# Fitting a minibinder to an NmrA-like protein

This site asks a binder to handle several kinds of chemistry at once. Glycine- and alanine-rich loops offer backbone groups for hydrogen bonding, while nearby helices set charged side chains beside aliphatic and aromatic ones. The problem is to cover the nonpolar surface without leaving polar groups buried and unpaired.

The target is an NmrA-like domain-containing protein from Sphingomonadales: MKILLTAAAGHQGKLLLPKLSALGHTVRAARATPGKDDELLALGASEVFVGDLTEVDTYTRALEDCDAVYHVGPAGIARETDYGLAMIEAARRNGTRHVVMSSVYHTIIDIVQHRWKRDIEEKLFESGLNCTVLRPCDFMVVEHYIDIPLRTGVLPMFWNIAGERRGSMIAIDDLTDVAAKVLTEGSRHYFANYELAGPDKLNAHEIARILSRVMAKPIAVEEQSPEQFMKRNFGLEEISGVWREYLDVISSISAWYSKHDFVGNPNVLEWLLGRPATNFETFARKQVPSTAS

The starting binder has 88 residues: SELADLLEELKEALDDDDDDDDEIAKILDKLEDAYDEYMKNGGDDLDPATFAAFGFANFLKMFSNYDSDDSPLARFSKDELKEMVKQV

Predicted starting complex, target first:
């Protein structure tokens, strides 16, 4: 099939692109800015498309002659809704055969970030397009769970006050295996909403203990307010303007996660994978350079 | 460090009234590559300029890539980036 892959140089895109190419698909890799063509072609893209996909006419051109799309939008801002609406209209104009959307686990929870994705999901279902919605839980984010602890000896936590609340996570490599399967198998997955979680239900202290074993050094949990987190870990002296907007979003998320566990069920993920899902320790061991054989 | 030098180059390019989005995108891509190389080599030099550049690059990768976006310019305008780097 010919597949449009949005955000192709991002974490999902860099993992999904070679998987789709290895399965014999032709992939148009879409990106907002130029400069990554050689990298994307080396990963298996047949062509690169550069443009602002919040513009319906641009998205319509990106989808020309594609059989399917894997849509990833910018989470955490209202602009994500514009991106999703452009995708739906572009897919309708092109008669796109299959739309696969990256959404979020527990979409029904009243968090503003979930509302933006929920609004897109509703419009996608109403459009009559053949669609599949992937609802992954919290990503095992290398920059947070690996890079900061490895460099500082600290796992900073701005949600899950005091570290007692448990969360589920998903390895991005498992998510992209599911995405490749769904796109390849096609109509078997039309109109499915898949909530995808890995096997872990961990609090901050359990995560830090795993990291301490994997990194062979003590990793401390440090509870930080959202403001402390941004100042200490992002090199900020002050928080105003655009940074204040992000602080407000992070503070809203932190308030919810501090009161409630955010746990999922791995059955759908493991059923789709046909294997056990990657747990956090296995993920962490793959990311950390070995110091012994 | 290359991280610190690239952050300063980004600040200068954003402060210039030049409207060349392609130049900003190139510096951002170089910053991502420098971040990856820094982490590949252990990431253990914490002089103040390198610390600030690491933190800013970590933010751009973490939150832009948490959205699975492939470039900071897909999420932030040049004017927003200009305002943000003033605070770093």

Every structure and outcome here is computed, with no binding experiment behind it. Each design is built on, and compared with, the best one so far, called the working design. Swaps always refer to the binder.

## The binder's loop and its neighboring helices

D67L is predicted to be neutral. The loop aspartate only grazes target residues V72 through A75, whereas leucine rests against A75. That added contact brings no evident gain, and the swap is not kept.

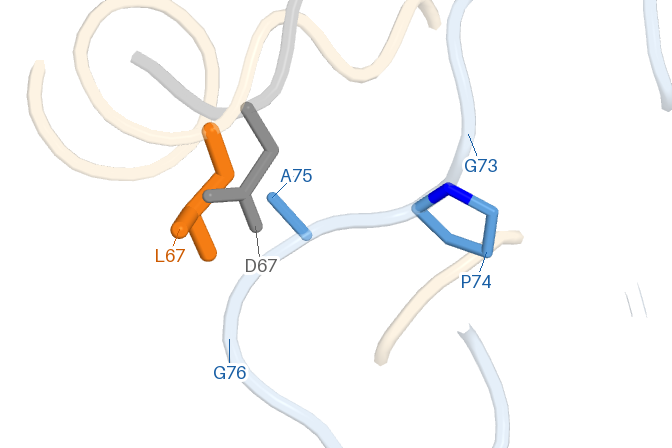
D67L beside target G73, P74, A75 and G76, with the old side chain gray, the new one orange and target residues blue. Only one of the repeated predictions is pictured each time, with dashes for its possible hydrogen bonds; some don't hold up in repeat predictions, and the text doesn't count them.

For D22A, the prediction is also neutral. In binder helix 2, the aspartate brushes target P34, and alanine has no lasting partner. The position seems peripheral, and D22 stays.

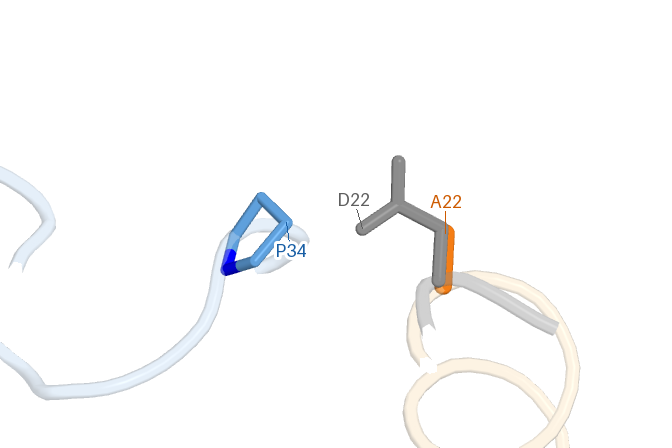
D22A near target P34.

D70Y+E80L is predicted to be deleterious and is dropped. Binder D70 lies against target A7 and A9 and forms a salt bridge with R31. Tyrosine gives up that bridge, contacting target A7, A32, G73, P74 and Y83 and hydrogen bonding to the V72 backbone. In binder helix 4, either residue at 80 touches target V242. Elsewhere, binder E32 loses its salt bridge to target K14. Lost charge pairs may outweigh the new packing, though neither swap is tested alone.

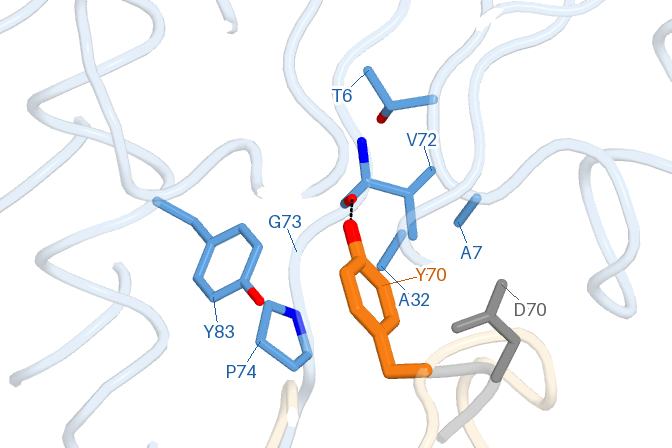
D70Y among target A7, A32, V72, P74 and Y83, with the old binder overlaid on the new pose.

The pair F59M+E80F is predicted to be strongly deleterious and is discarded. Beforehand, F59 in binder helix 3 meets the target's aromatic F234 and W243, and binder E80 lies on target V242. The altered binder cannot be placed reliably, so there are no new contacts to explain the result.

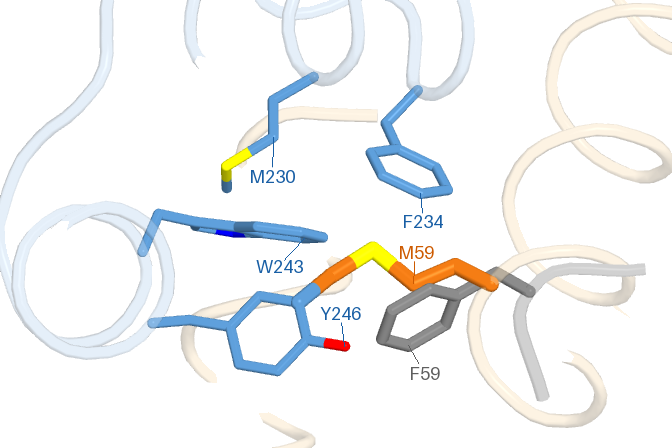
F59M with target M230, F234, W243 and Y246.

R75I comes out as neutral in the prediction. The loop arginine hydrogen bonds to the backbone of target A75 and leans on I77, while isoleucine keeps only the I77 contact. The hydrogen bond appears dispensable, and the starting sequence remains the working design.

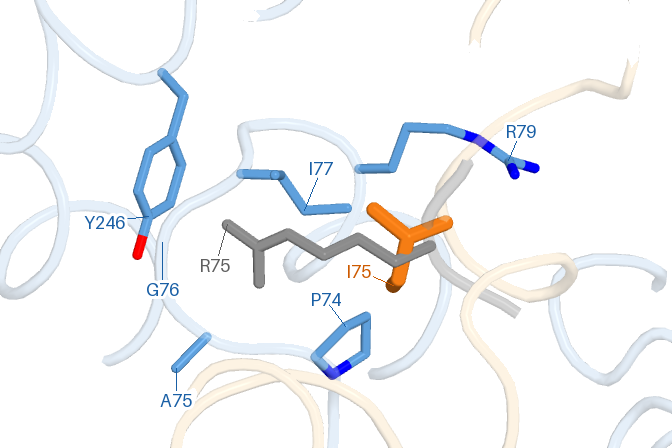
R75I near target P74, A75, I77 and Y246.

S68G+D69F is predicted to be beneficial. Binder position 68 skims the target as either serine or glycine. At 69, an aspartate with only glancing contacts becomes a phenylalanine resting on target P74. Aromatic rings pair well with proline, and glycine may help the loop adjust, but their contributions cannot be separated. Both swaps enter the working design.

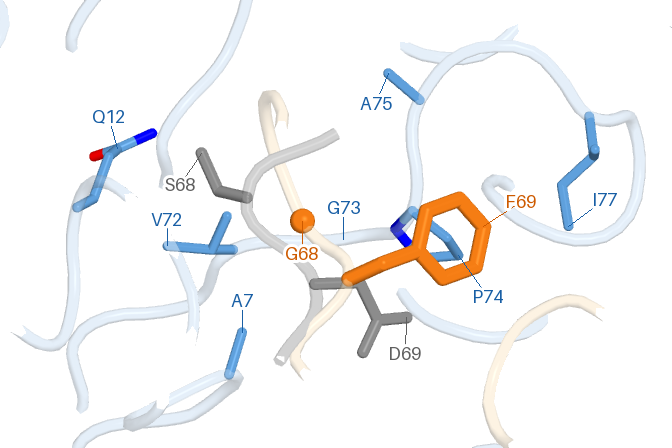
S68G+D69F beside target A7, V72, G73, P74 and I77.

## Helix 3 and the adjoining loop

A deleterious effect is predicted for N58K+N65L, which is not kept. In helix 3, binder N58 hydrogen bonds to the backbone of target E143, whereas lysine bonds to target N233. Binder N65 contacts target H11 and makes backbone hydrogen bonds with it, while leucine lies on target V141 instead. Binder Y35 also loses hold of target D147. Giving up either asparagine's polar contacts could account for the decline.

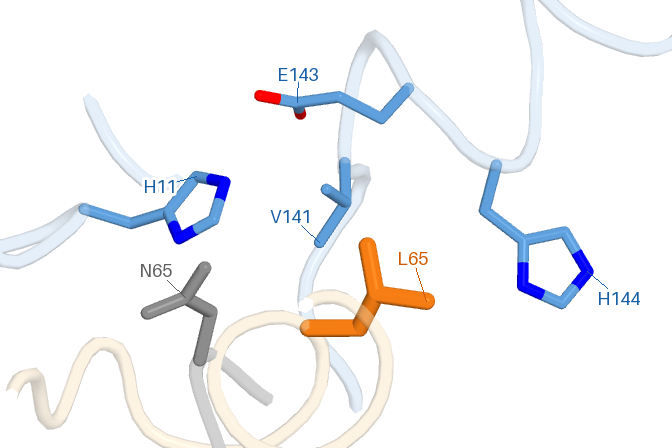
N65L with target H11, V141, E143 and H144, the old binder superimposed on the new pose.

G55Y is predicted to be beneficial and joins the working design. Glycine in helix 3 scarcely reaches target N233 and F234. Tyrosine covers target I148 and hydrogen bonds to N233, plausibly filling a gap that suits a ring with a polar tip. Binder F54 and M62 gain contacts with target I148 and V141, respectively, although binder D29 loses its salt bridge to target R31.

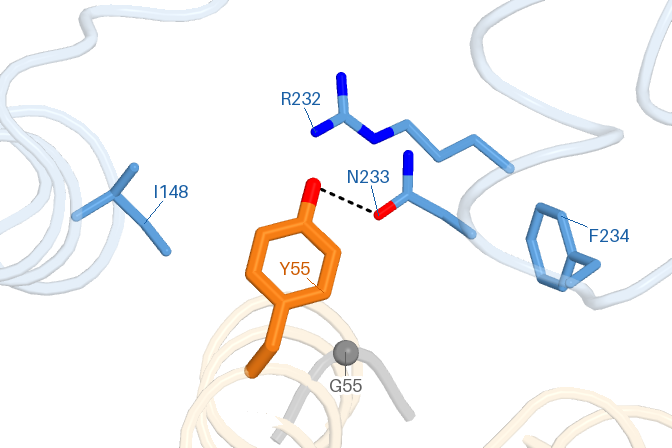
G55Y among target I148, R232, N233 and F234.

With F69I+D70V, the predicted effect is deleterious. Binder F69 sits on target P74 and I77 in the working design, but isoleucine finds no stable contact. Binder D70 pairs with target R31 and hydrogen bonds to the backbones of A8 and A9, while valine merely touches T33. The binder also shifts on the target. The ring and carboxylate probably help locate the loop, and both stay.

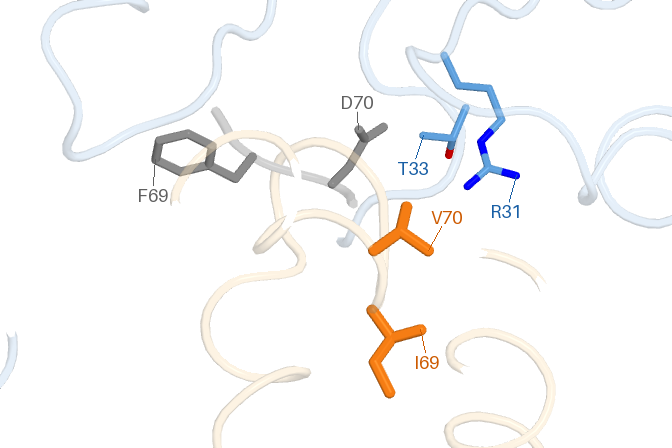
F69I+D70V near target R31 and T33, with the old binder overlaid on the new pose.

N58F+R75V is predicted to be deleterious too, and is set aside. Phenylalanine retains the asparagine's packing against target E143 and I148 and adds F234, but loses the hydrogen bond to the E143 backbone. Binder position 75 trades a faint contact with target Y246 for packing on I77, and binder N65 loses its backbone-to-backbone bond with target H11. Since the similar R75I is neutral in an earlier background, suspicion falls on position 58, without proof.

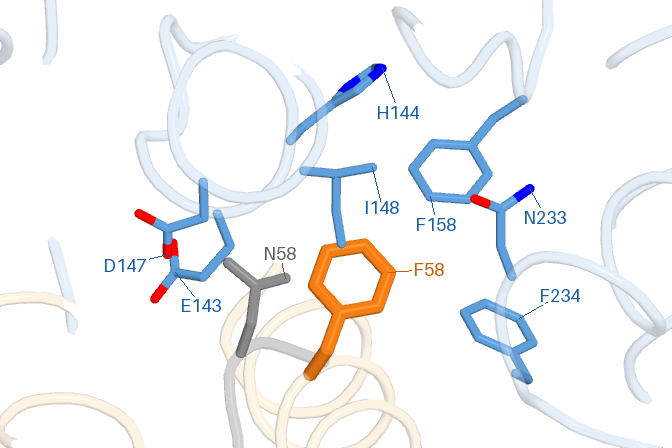
N58F beside target E143, H144, I148 and F234.

## The binder's tail and the surface around target I148 and N233

Q87L is predicted to be neutral. Near the binder's C terminus, glutamine touches target G235 and hydrogen bonds to its backbone. Leucine preserves the touch without the bond, suggesting that this bond adds little. Q87 is retained.

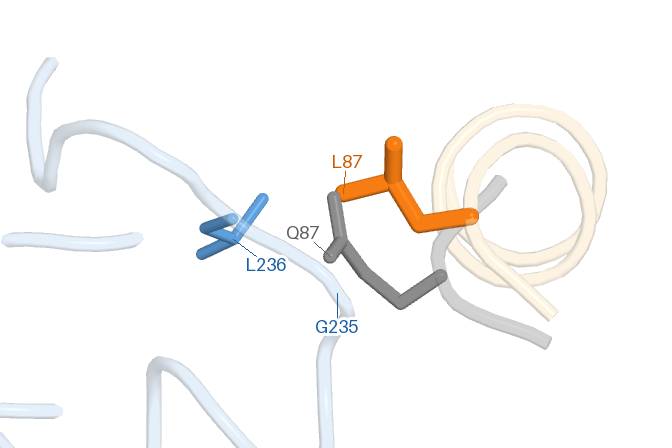
Q87L next to target G235 and L236.

The design carrying G42W+F54D is predicted to be strongly deleterious. Binder G42, in a loop, hardly meets target R151, whereas tryptophan contacts L150, R151 and A292. Binder F54 spans target I148 and R151, while aspartate forms a salt bridge with R151 and leaves I148. Binder Y55 and N58 lose I148 as well. Uncovering that hydrophobic side chain may cost more than the new contacts return. Neither swap is carried forward.

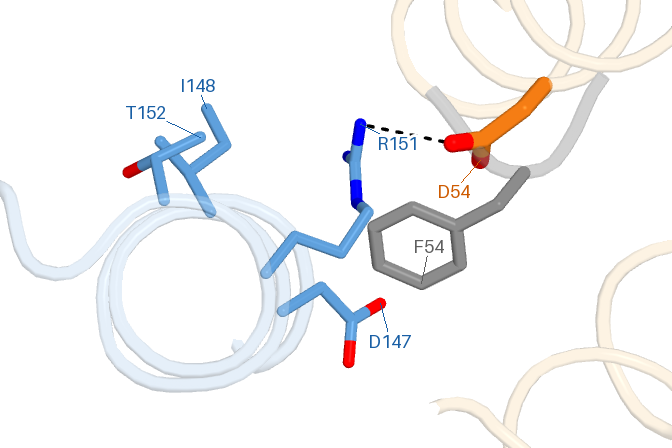
F54D with target D147, I148, R151 and T152.

For F59S+D67R, the predicted effect is beneficial, and both swaps are adopted. Binder F59 lies against target F229, N233 and F234. Serine instead hydrogen bonds to the side chain and backbone of N233, while binder F63 picks up target N233 and F234 and binder Y55 reaches target R232.

In the loop, binder D67 has a salt bridge to target K117 but sits near the like charge of target E80. Arginine makes a backbone-to-backbone bond with target A75, lies along A75 and F139, and hydrogen bonds to the C137 backbone. Better polar pairing and relief of repulsion may both help, though the credit cannot be divided between the swaps.

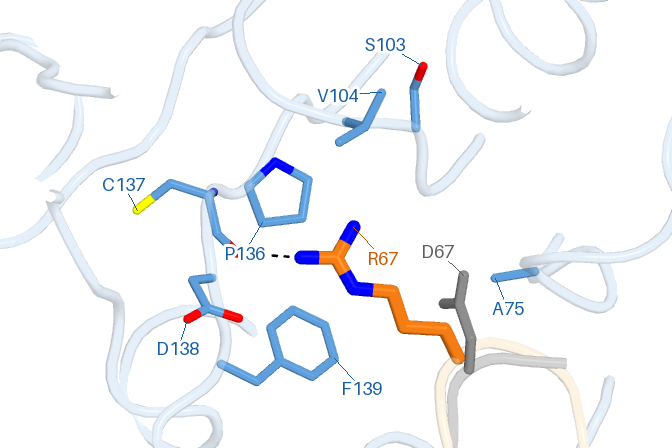
D67R among target A75, S103, V104, C137 and F139.

On its own, N58K is predicted to be strongly deleterious and is rejected. Lysine still touches target E143 and I148, but again exchanges the E143 backbone bond for one to N233. Binder F54 and Y55 both lose target I148. Every replacement tried at 58 forfeits the E143 bond, suggesting that the compact asparagine helps seat helix 3.

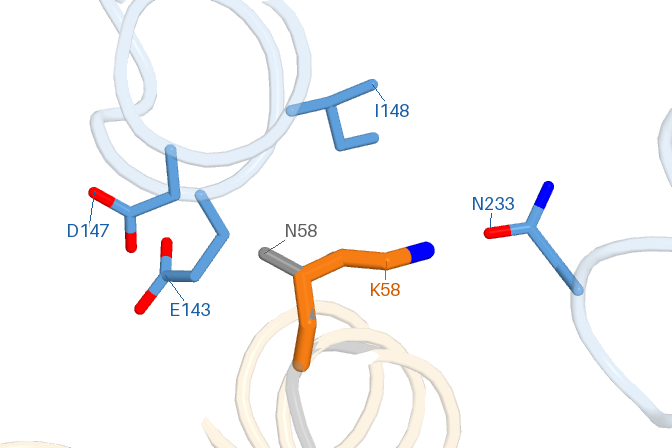
N58K near target E143, D147, I148 and N233.

## The interface as a whole

The best design carries G55Y+F59S+D67R+S68G+D69F: SELADLLEELKEALDDDDDDDDEIAKILDKLEDAYDEYMKNGGDDLDPATFAAFYFANSLKMFSNYRGFDSPLARFSKDELKEMVKQV

Together these swaps are predicted to be strongly beneficial relative to the start, and the interface is modelled with confidence.

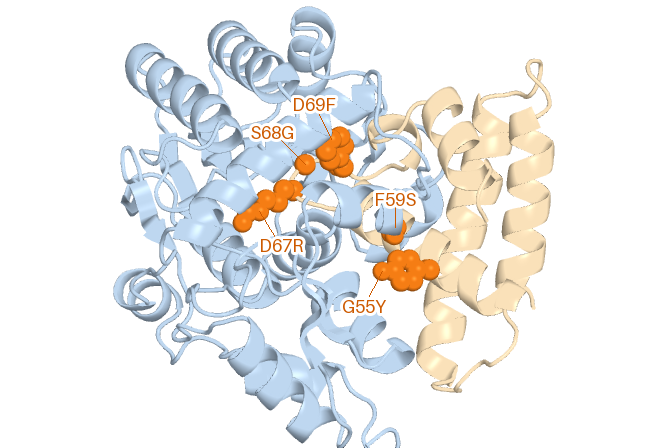
The final complex, with the target pale blue, the binder pale orange and side chains that differ from the start as orange spheres.

Along binder helix 3, the predictions favor aromatic residues at 54 and 55 covering target I148, and asparagine at 58 bonding to the target's E143 backbone. With support only from paired swaps, they also favor serine at binder 59 against target N233, with binder F63 covering target F234, and asparagine at binder 65 beside target H11.

In the binder's loop, again judging from pairs, the favored pattern is arginine at 67 reaching the target backbone, glycine at 68, an aromatic ring at 69 on target P74, and aspartate at 70 bonding to target A8, A9 and R31. Nonpolar swaps at binder 22, 75 and 87 bring no predicted gain when made alone. The changes to avoid are lysine or a bulky ring at binder 58, loss of the carboxylate at binder 70, and combinations that uncover target I148, even when they add a salt bridge.